# Fitting a helical minibinder to a CENP-V/GFA domain

The most distinctive residue of this site was a phenylalanine on the target's last helix, surrounded by side chains from both helices of a 64-residue minibinder. The target was a CENP-V/GFA domain-containing protein from Hyphomicrobiales.

Here was the target: MTAAAEKLSGGCLCGAVRFAAVAEKREMDVCHCNMCRRWSGGVLMTVPCTDVEVADDTQLGVYPSSEWGERVFCRACGTSLFWRQRSGEGHVAVAFPSLDNAVGLAFAEEIFIDEKPELYAFVGERRRKTGEQVIAEFHAAQEGRQ

And here was the starting binder: QQYPKFSGKQKEYLRVLKEMHDAKMEVKQEIKEGENTLPKEELRRLRRLYPHLYRLEYQLAIQF

Structure prediction before any mutation:
């Protein structure tokens, strides 16, 4: 918990957006859901972070993709950068390709695996979850509270 | 602003996100009240659940 968290830096393709973020674990997750794929043009490769600080936000574009979340990009070059809750609470999904140095990150999980097209697959073994499995994990944790 | 049309399954996921939010609020309240009142073992268990709630919320909410 309060052990030294990994501090990361990154930016968009054109350099107009620079940021720093804290990743409590050195992990990358991939989201295969339809909106993440459509927005990114691939899959959304994410590093869950806290304390995201943008140096100059004048070129940030924000698309409120729902009443719940928003997708943040560089409006000058189009680089997809973050997903975050519109409330400002919770983890921020930082796009892995926007990081300056990703050495030591582990590809830990794939989520919404039931929405992944058959056309591609990532090699290797790792945890793969559907949205229903995330829900089941939440409900199991609630029961453990008693 | 026009939002994407959500499927019945996605609407159920939004209802579960509300459950996750409520669970977070309950845990936050219990930690706040438990600073001087809850048994230490129970408070540790609640705090262990709290980071887990944020991770699961993130994994479900990112589709939106």
């Amino acid at each position: 918990m309060t052990a030294a968290a990994e501090k990361l830096s990154g930016g968009c393709l054109c350099g107009a957006v620079r940021f720093a973020a804290v990743a409590e674990k050195r992990e990358m997750d991939v989201c295969h859901c339809n909106m993440c794929r459509r927005w990114s043009g691939g899959v959304l490769m994410t590093v869950p972070c806290t304390d995201v600080e943008v140096a100059d936000d004048t070129q940030l574009g924000v698309y409120p993709s729902s009443e719940w979340g928003e997708r943040v990009f560089c409006r000058a070059c189009g680089t997809s950068l973050f997903w975050r809750q519109r409330s400002g609470e919770g983890h921020v999904a930082v796009a892995f390709p926007s990081l300056d140095n990703a050495v030591g990150l582990a590809f830990a999980e794939e989520i919404f695996i039931d929405e992944k097209p058959e056309l591609y697959a990532f090699v290797g073994e790792r945890r793969r979850k559907t949205g229903e499995q995330v829900i089941a994990e939440f409900h199991a944790a609630q029961e453990g509270r008693q | 602003q026009q939002y994407p049309k959500f499927s019945g399954k996605q609407k159920e996921y939004l209802r579960v996100l509300k459950e996750m939010h409520d669970a977070k609020m309950e845990v936050k309240q219990e930690i706040k009240e438990g600073e001087n009142t809850l048994p230490k073992e129970e408070l540790r268990r609640l705090r262990r659940l709290y980071p887990h709630l944020y991770r699961l919320e993130y994994q479900l909410a990112i589709q939106f």

That phenylalanine was Phe138. Elsewhere, the binder's second helix lay across the target's strands, around Trp83. Every structure and binding effect here was a computed best guess, and none was measured. Each variant was compared with the parent sequence, meaning the best design up to that point.

## 1. Q59V

Judged against the parent sequence, the Q59V variant's predicted hold on the target was firmer. On the binder's second helix, Gln59 had hydrogen-bonded to target Glu109 and Lys129 while resting against Ile111 and Val134. Valine gave up both bonds and kept both greasy neighbours, suggesting that compact hydrophobic packing mattered more here. This variant became the parent sequence.

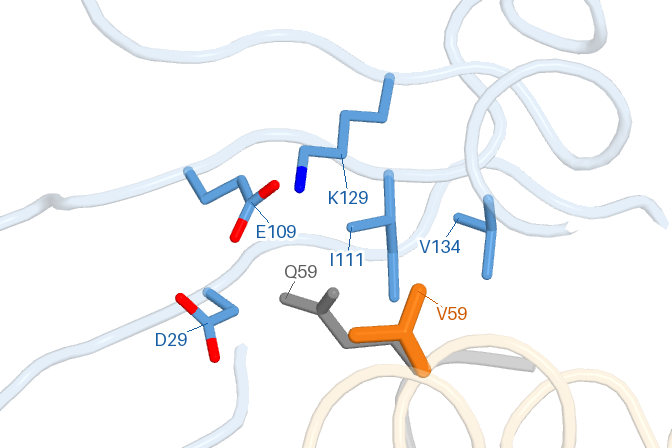
Q59V, with the old side chain in gray, the new one in orange, and target residues including Glu109, Ile111, Lys129 and Val134 in blue. Here and below, any dashes link polar atoms that lie close in one sampled model; a bond that most other predictions lack is treated as absent in the text.

## 2. Y58L

Incorporating Y58L was predicted to reduce affinity sharply. The binder's Tyr58 had nestled among target Pro48, Trp83, His91 and Ala93. With leucine, no reliable complex emerged, perhaps because it could not cover that surface as a broad ring did.

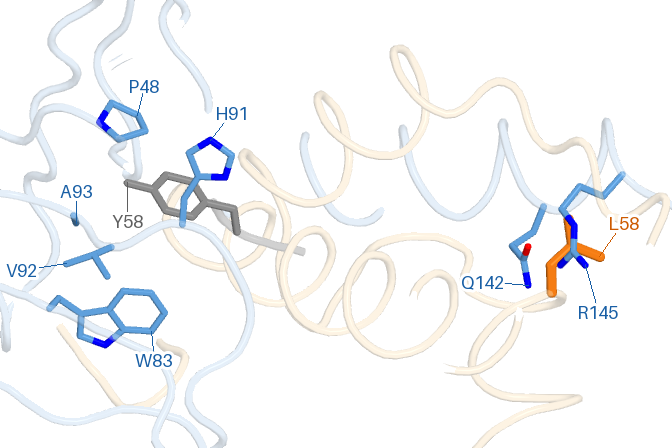
Y58L overlaid on the parent pose, with target Pro48, Trp83, His91 and Ala93.

## 3. V16A

In modelled binding, V16A made the binder far inferior to the parent sequence. From the first helix, Val16 had touched target Ile135 and Phe138, whereas alanine reached only Ile135. Binder Met20 also lost target Val134, so the mutation probably thinned a shared hydrophobic patch.

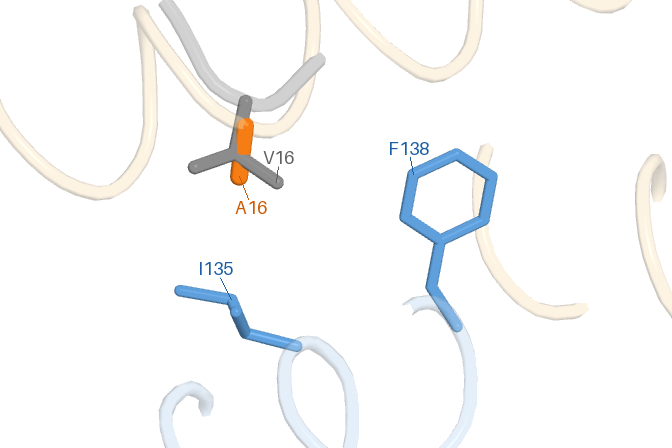
V16A beside target Ile135 and Phe138.

## 4. L53W

Compared with the parent sequence, L53W had a much looser computed grip. Tryptophan kept this second-helix leucine's contact with target Phe138 and added Gln142, but binder Val16 came away from Phe138. The larger ring may have pushed its neighbours out of place.

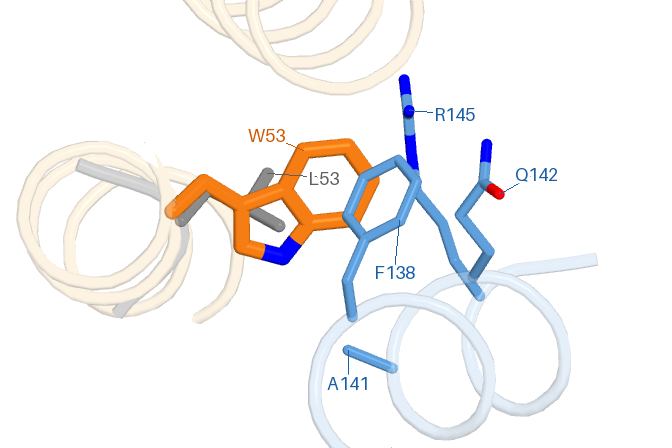
L53W with target Phe138, Ala141, Gln142 and Arg145.

## 5. A61Y

Introducing A61Y lowered predicted affinity greatly. Late in the second helix, Ala61 had touched only target Trp83, and tyrosine added Trp68 and Gln85. Meanwhile, binder Leu17 and Met20 lost target Trp68 and Val134, respectively, as though the rigid ring had displaced the first helix.

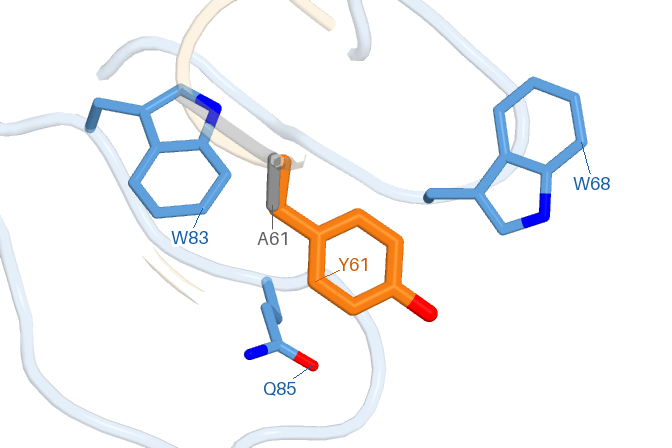
A61Y among target Trp68, Trp83 and Gln85.

## 6. K18Y

For expected binding, K18Y left the binder far behind the parent sequence. Lys18, on the first helix, had merely grazed target Trp68, yet the variant could not be placed with confidence. So slight a contact did not explain the loss.

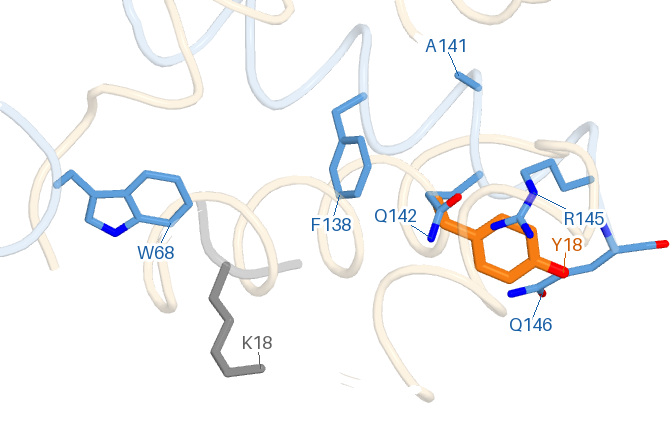
K18Y superimposed on the parent pose, with target Trp68 and Phe138.

## 7. I62L

Against the parent sequence, the I62L variant's modelled hold was looser. Near the second helix's tip, leucine preserved isoleucine's packing with target Cys31 and Trp83 and its backbone hydrogen bond to Arg71, but lost Ala93. Moving the side chain's branch point apparently spoiled the fit.

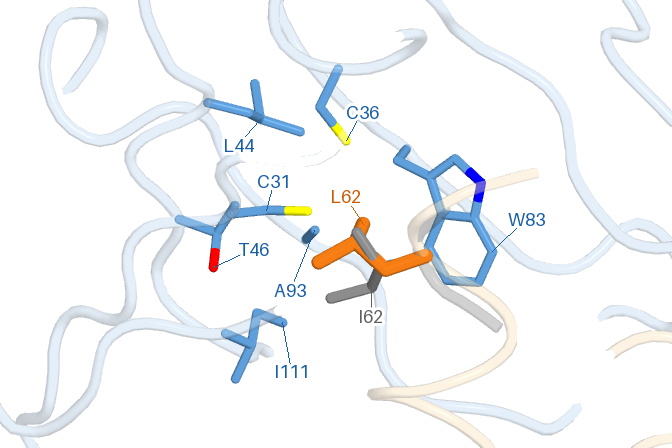
I62L among target Cys31, Leu44, Trp83 and Ala93.

## 8. P4M

P4M was expected to cut affinity steeply. In the binder's opening loop, Pro4 had leaned on target Met35 and Ser65, while methionine found no lasting partner. Proline's rigidity had plausibly held that loop in position.

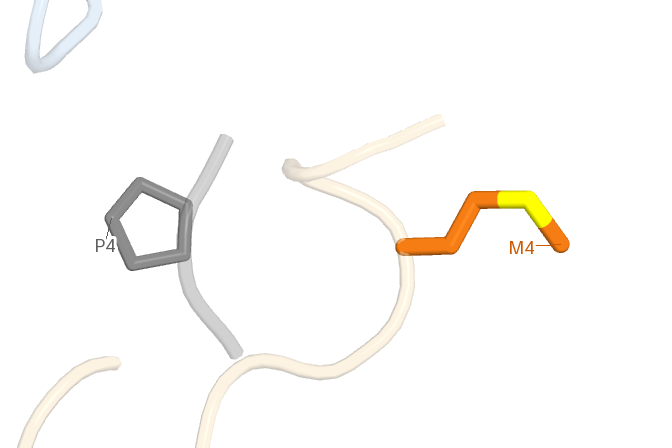
P4M, with the parent binder laid onto the variant's pose and no target residue near enough to draw.

## 9. L60R

In computed binding, L60R made the binder greatly inferior to the parent sequence. Leu60, on the second helix, had lain against target Phe112 and Ile135. Arginine yielded no trustworthy arrangement, possibly because burying a charge between those nonpolar groups cost too much.

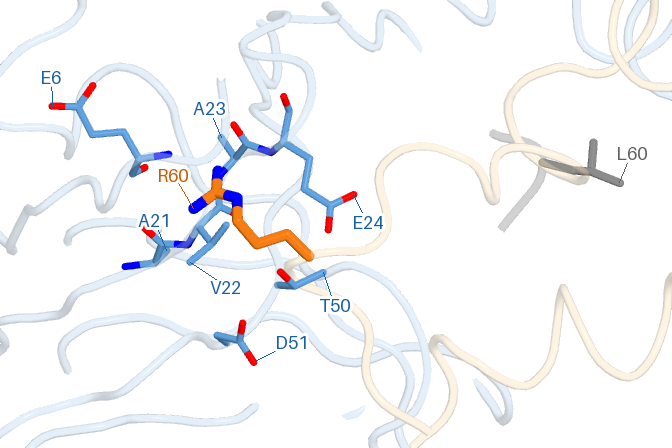
L60R overlaid on the parent pose, with target residues including Val22, Glu24 and Asp51.

## 10. L49W

The L49W variant's predicted hold was neither firmer nor looser, and the parent sequence stayed. On the second helix, leucine had met only target Arg145, while tryptophan also reached Ala141 and Gly144. Losses elsewhere may have cancelled that gain: binder Glu26 gave up its salt bridge to target Arg145, and binder Leu60 left target Ile135.

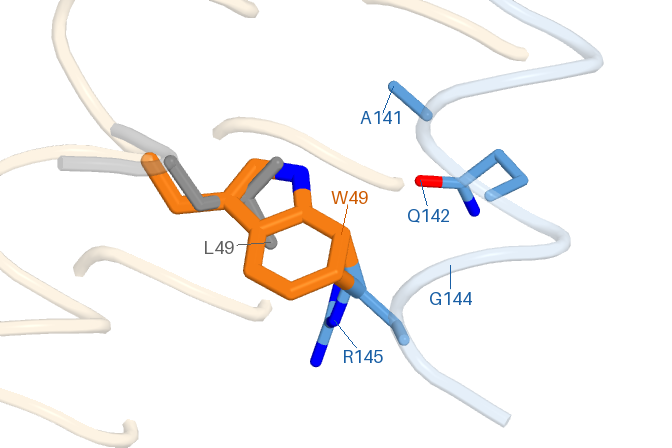
L49W alongside target Ala141, Gly144 and Arg145.

## 11. Y58R

Incorporating Y58R reduced computed affinity severely. Like leucine, arginine gave no convincing complex when it replaced the ring beside target Pro48, Trp83, His91 and Ala93. Neither greasiness nor length seemed to substitute for tyrosine's aromatic shape.

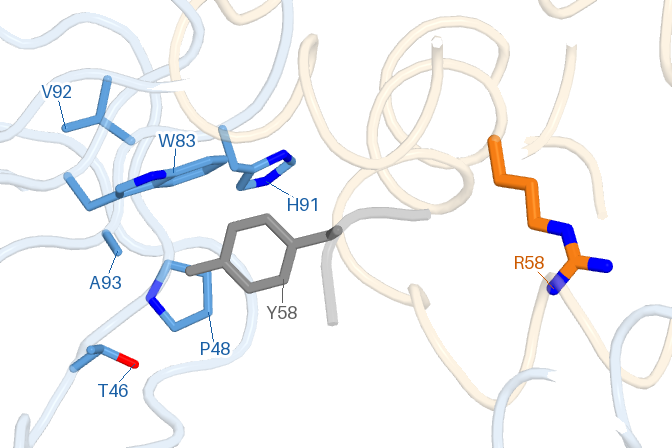
Y58R laid onto the parent pose, with target Thr46, Pro48, Trp83 and His91.

## 12. H21I

In predicted binding, H21I put the binder far below the parent sequence. The first helix's His21 had rested on target Trp68, and with isoleucine the binder's placement became uncertain. Ring-to-ring contact may have mattered, though one contact was thin evidence.

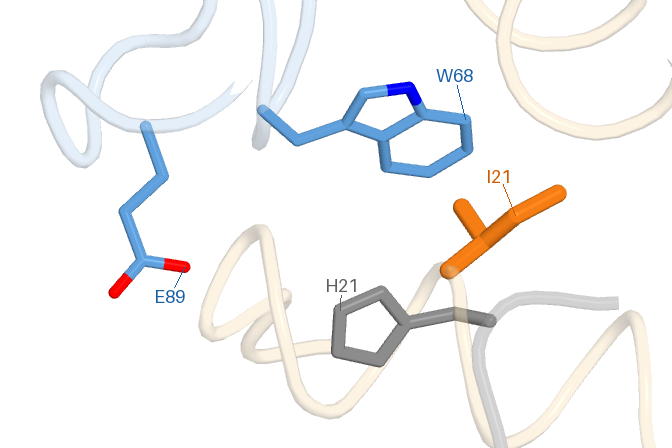
H21I near target Trp68 and Glu89.

## 13. L60W

Judged against the parent sequence, L60W had a far looser modelled hold. Tryptophan retained leucine's target partners, Phe112 and Ile135, and added Val134. However, binder Tyr13 lost target Gly131 and Glu132, and binder Pro4 lost target Met35. This position appeared to tolerate extra bulk as poorly as charge.

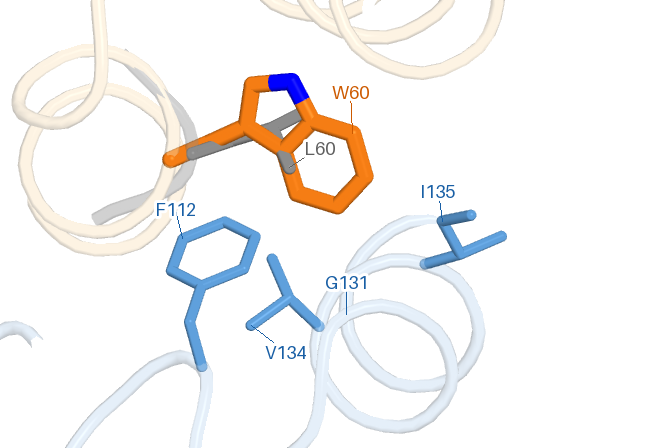
L60W among target Phe112, Gly131, Val134 and Ile135.

## 14. Q63E

Introducing Q63E was predicted to reduce affinity drastically. At the second helix's end, Gln63 had sat against target Cys33 and Phe112, but glutamate produced no dependable binding mode. Since the two side chains were similar in size, negative charge was the likely culprit.

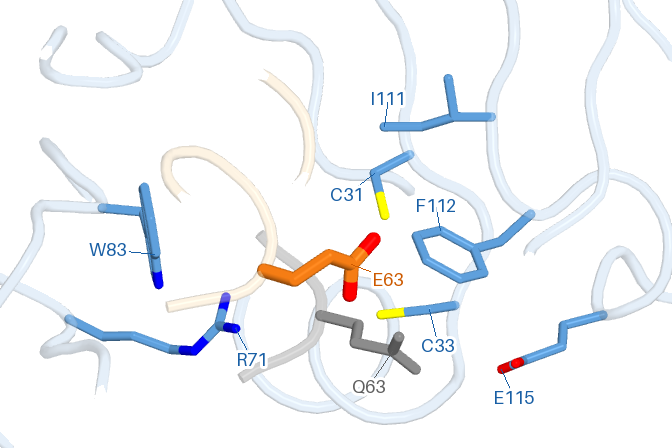
Q63E superimposed on the parent pose, with target Cys33, Arg71, Phe112 and Glu115.

## 15. A61L

For expected binding, A61L left the binder on par with the parent sequence, and it was not kept. Leucine extended alanine's contact with target Trp83 to Trp68, Gln85 and His91, while binder Phe6 traded target Met35 and Ser66 for Trp68. Unlike tyrosine, it spared the contacts of binder Leu17 and Met20, which perhaps explained the tolerance.

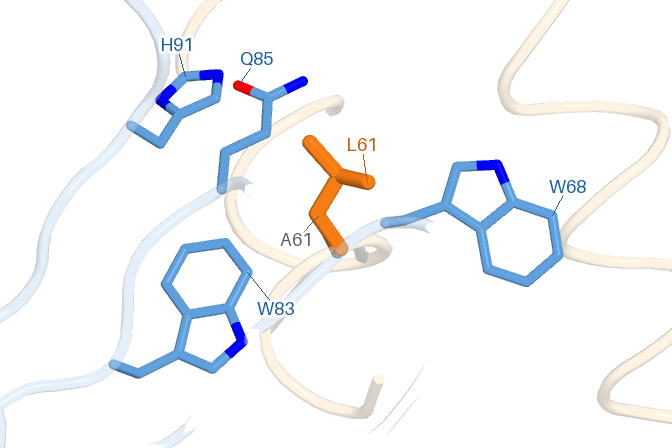
A61L among target Trp68, Trp83, Gln85 and His91.

## 16. I62M

Relative to the parent sequence, the I62M variant's computed grip was looser. Methionine kept isoleucine's contacts with target Cys31, Arg71, Trp83 and Ala93 and even added Ile111, so contacts alone did not explain this. Together with I62L, it suggested a preference for isoleucine's stiffer, beta-branched shape.

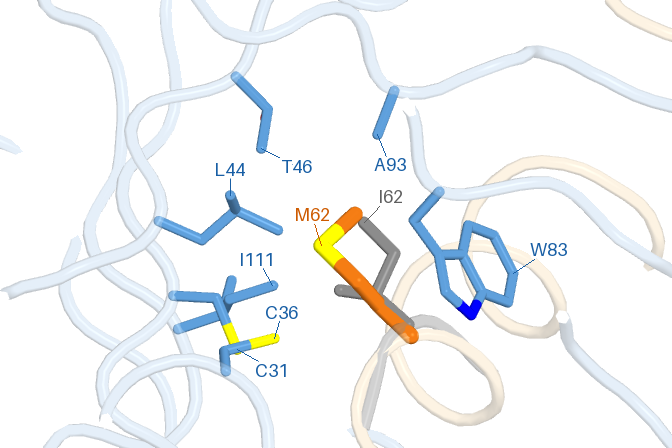
I62M with target Cys31, Trp83, Ala93 and Ile111.

## 17. Q63A

Incorporating Q63A boosted predicted affinity, and the mutation was carried forward. Alanine still touched target Cys33 and Phe112, without glutamine's polar tip. Elsewhere, binder Tyr54 moved its hydrogen bond from target His91 to Glu24, binder Glu57 gained one to His91, and binder Leu60 lost target Ile135. Set beside Q63E, this suggested that a small, neutral group suited the spot best.

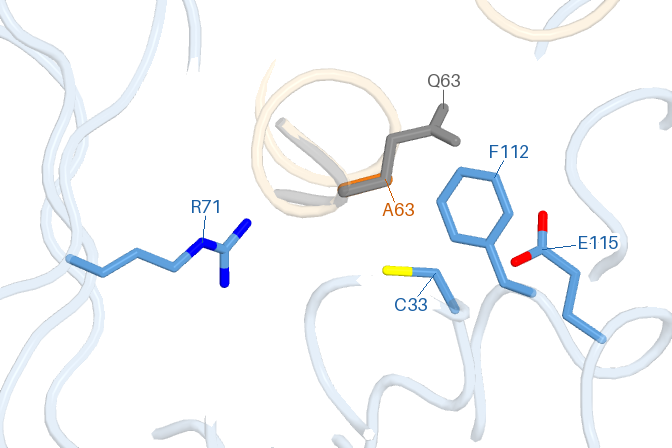
Q63A beside target Cys33, Arg71, Phe112 and Glu115.

## What the target wanted

The best design combined Q59V and Q63A, and its predicted binding far surpassed that of the start, with a confidently modelled interface.

Its sequence was: QQYPKFSGKQKEYLRVLKEMHDAKMEVKQEIKEGENTLPKEELRRLRRLYPHLYRLEYVLAIAF

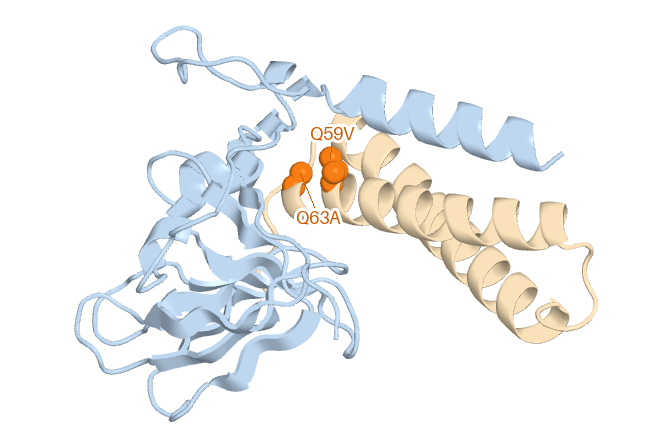
The whole final complex, with the target in pale blue, the binder in pale orange, and the mutated Val59 and Ala63 side chains as orange spheres.

Against the target's strands, the predictions favored an aromatic binder Tyr58, a compact hydrophobic Val59 and a beta-branched Ile62. Binder position 61 accepted alanine or leucine but not tyrosine, and position 63 did best as alanine.

Along the target's Phe138 helix, they favored medium-sized hydrophobic side chains at binder Val16, Leu53 and Leu60, although Leu60 made no steady contact in the final model. Binder position 49 had room for leucine or tryptophan. Keeping the binder's Pro4, Lys18 and His21 was also favored, for less certain reasons.

The predictions argued against arginine at binder positions 58 and 60, glutamate at 63, and tryptophan at 53 and 60. Larger side chains often touched more of the target without improving modelled binding, while both gains came from replacing a glutamine with something smaller and nonpolar that kept the same packing partners.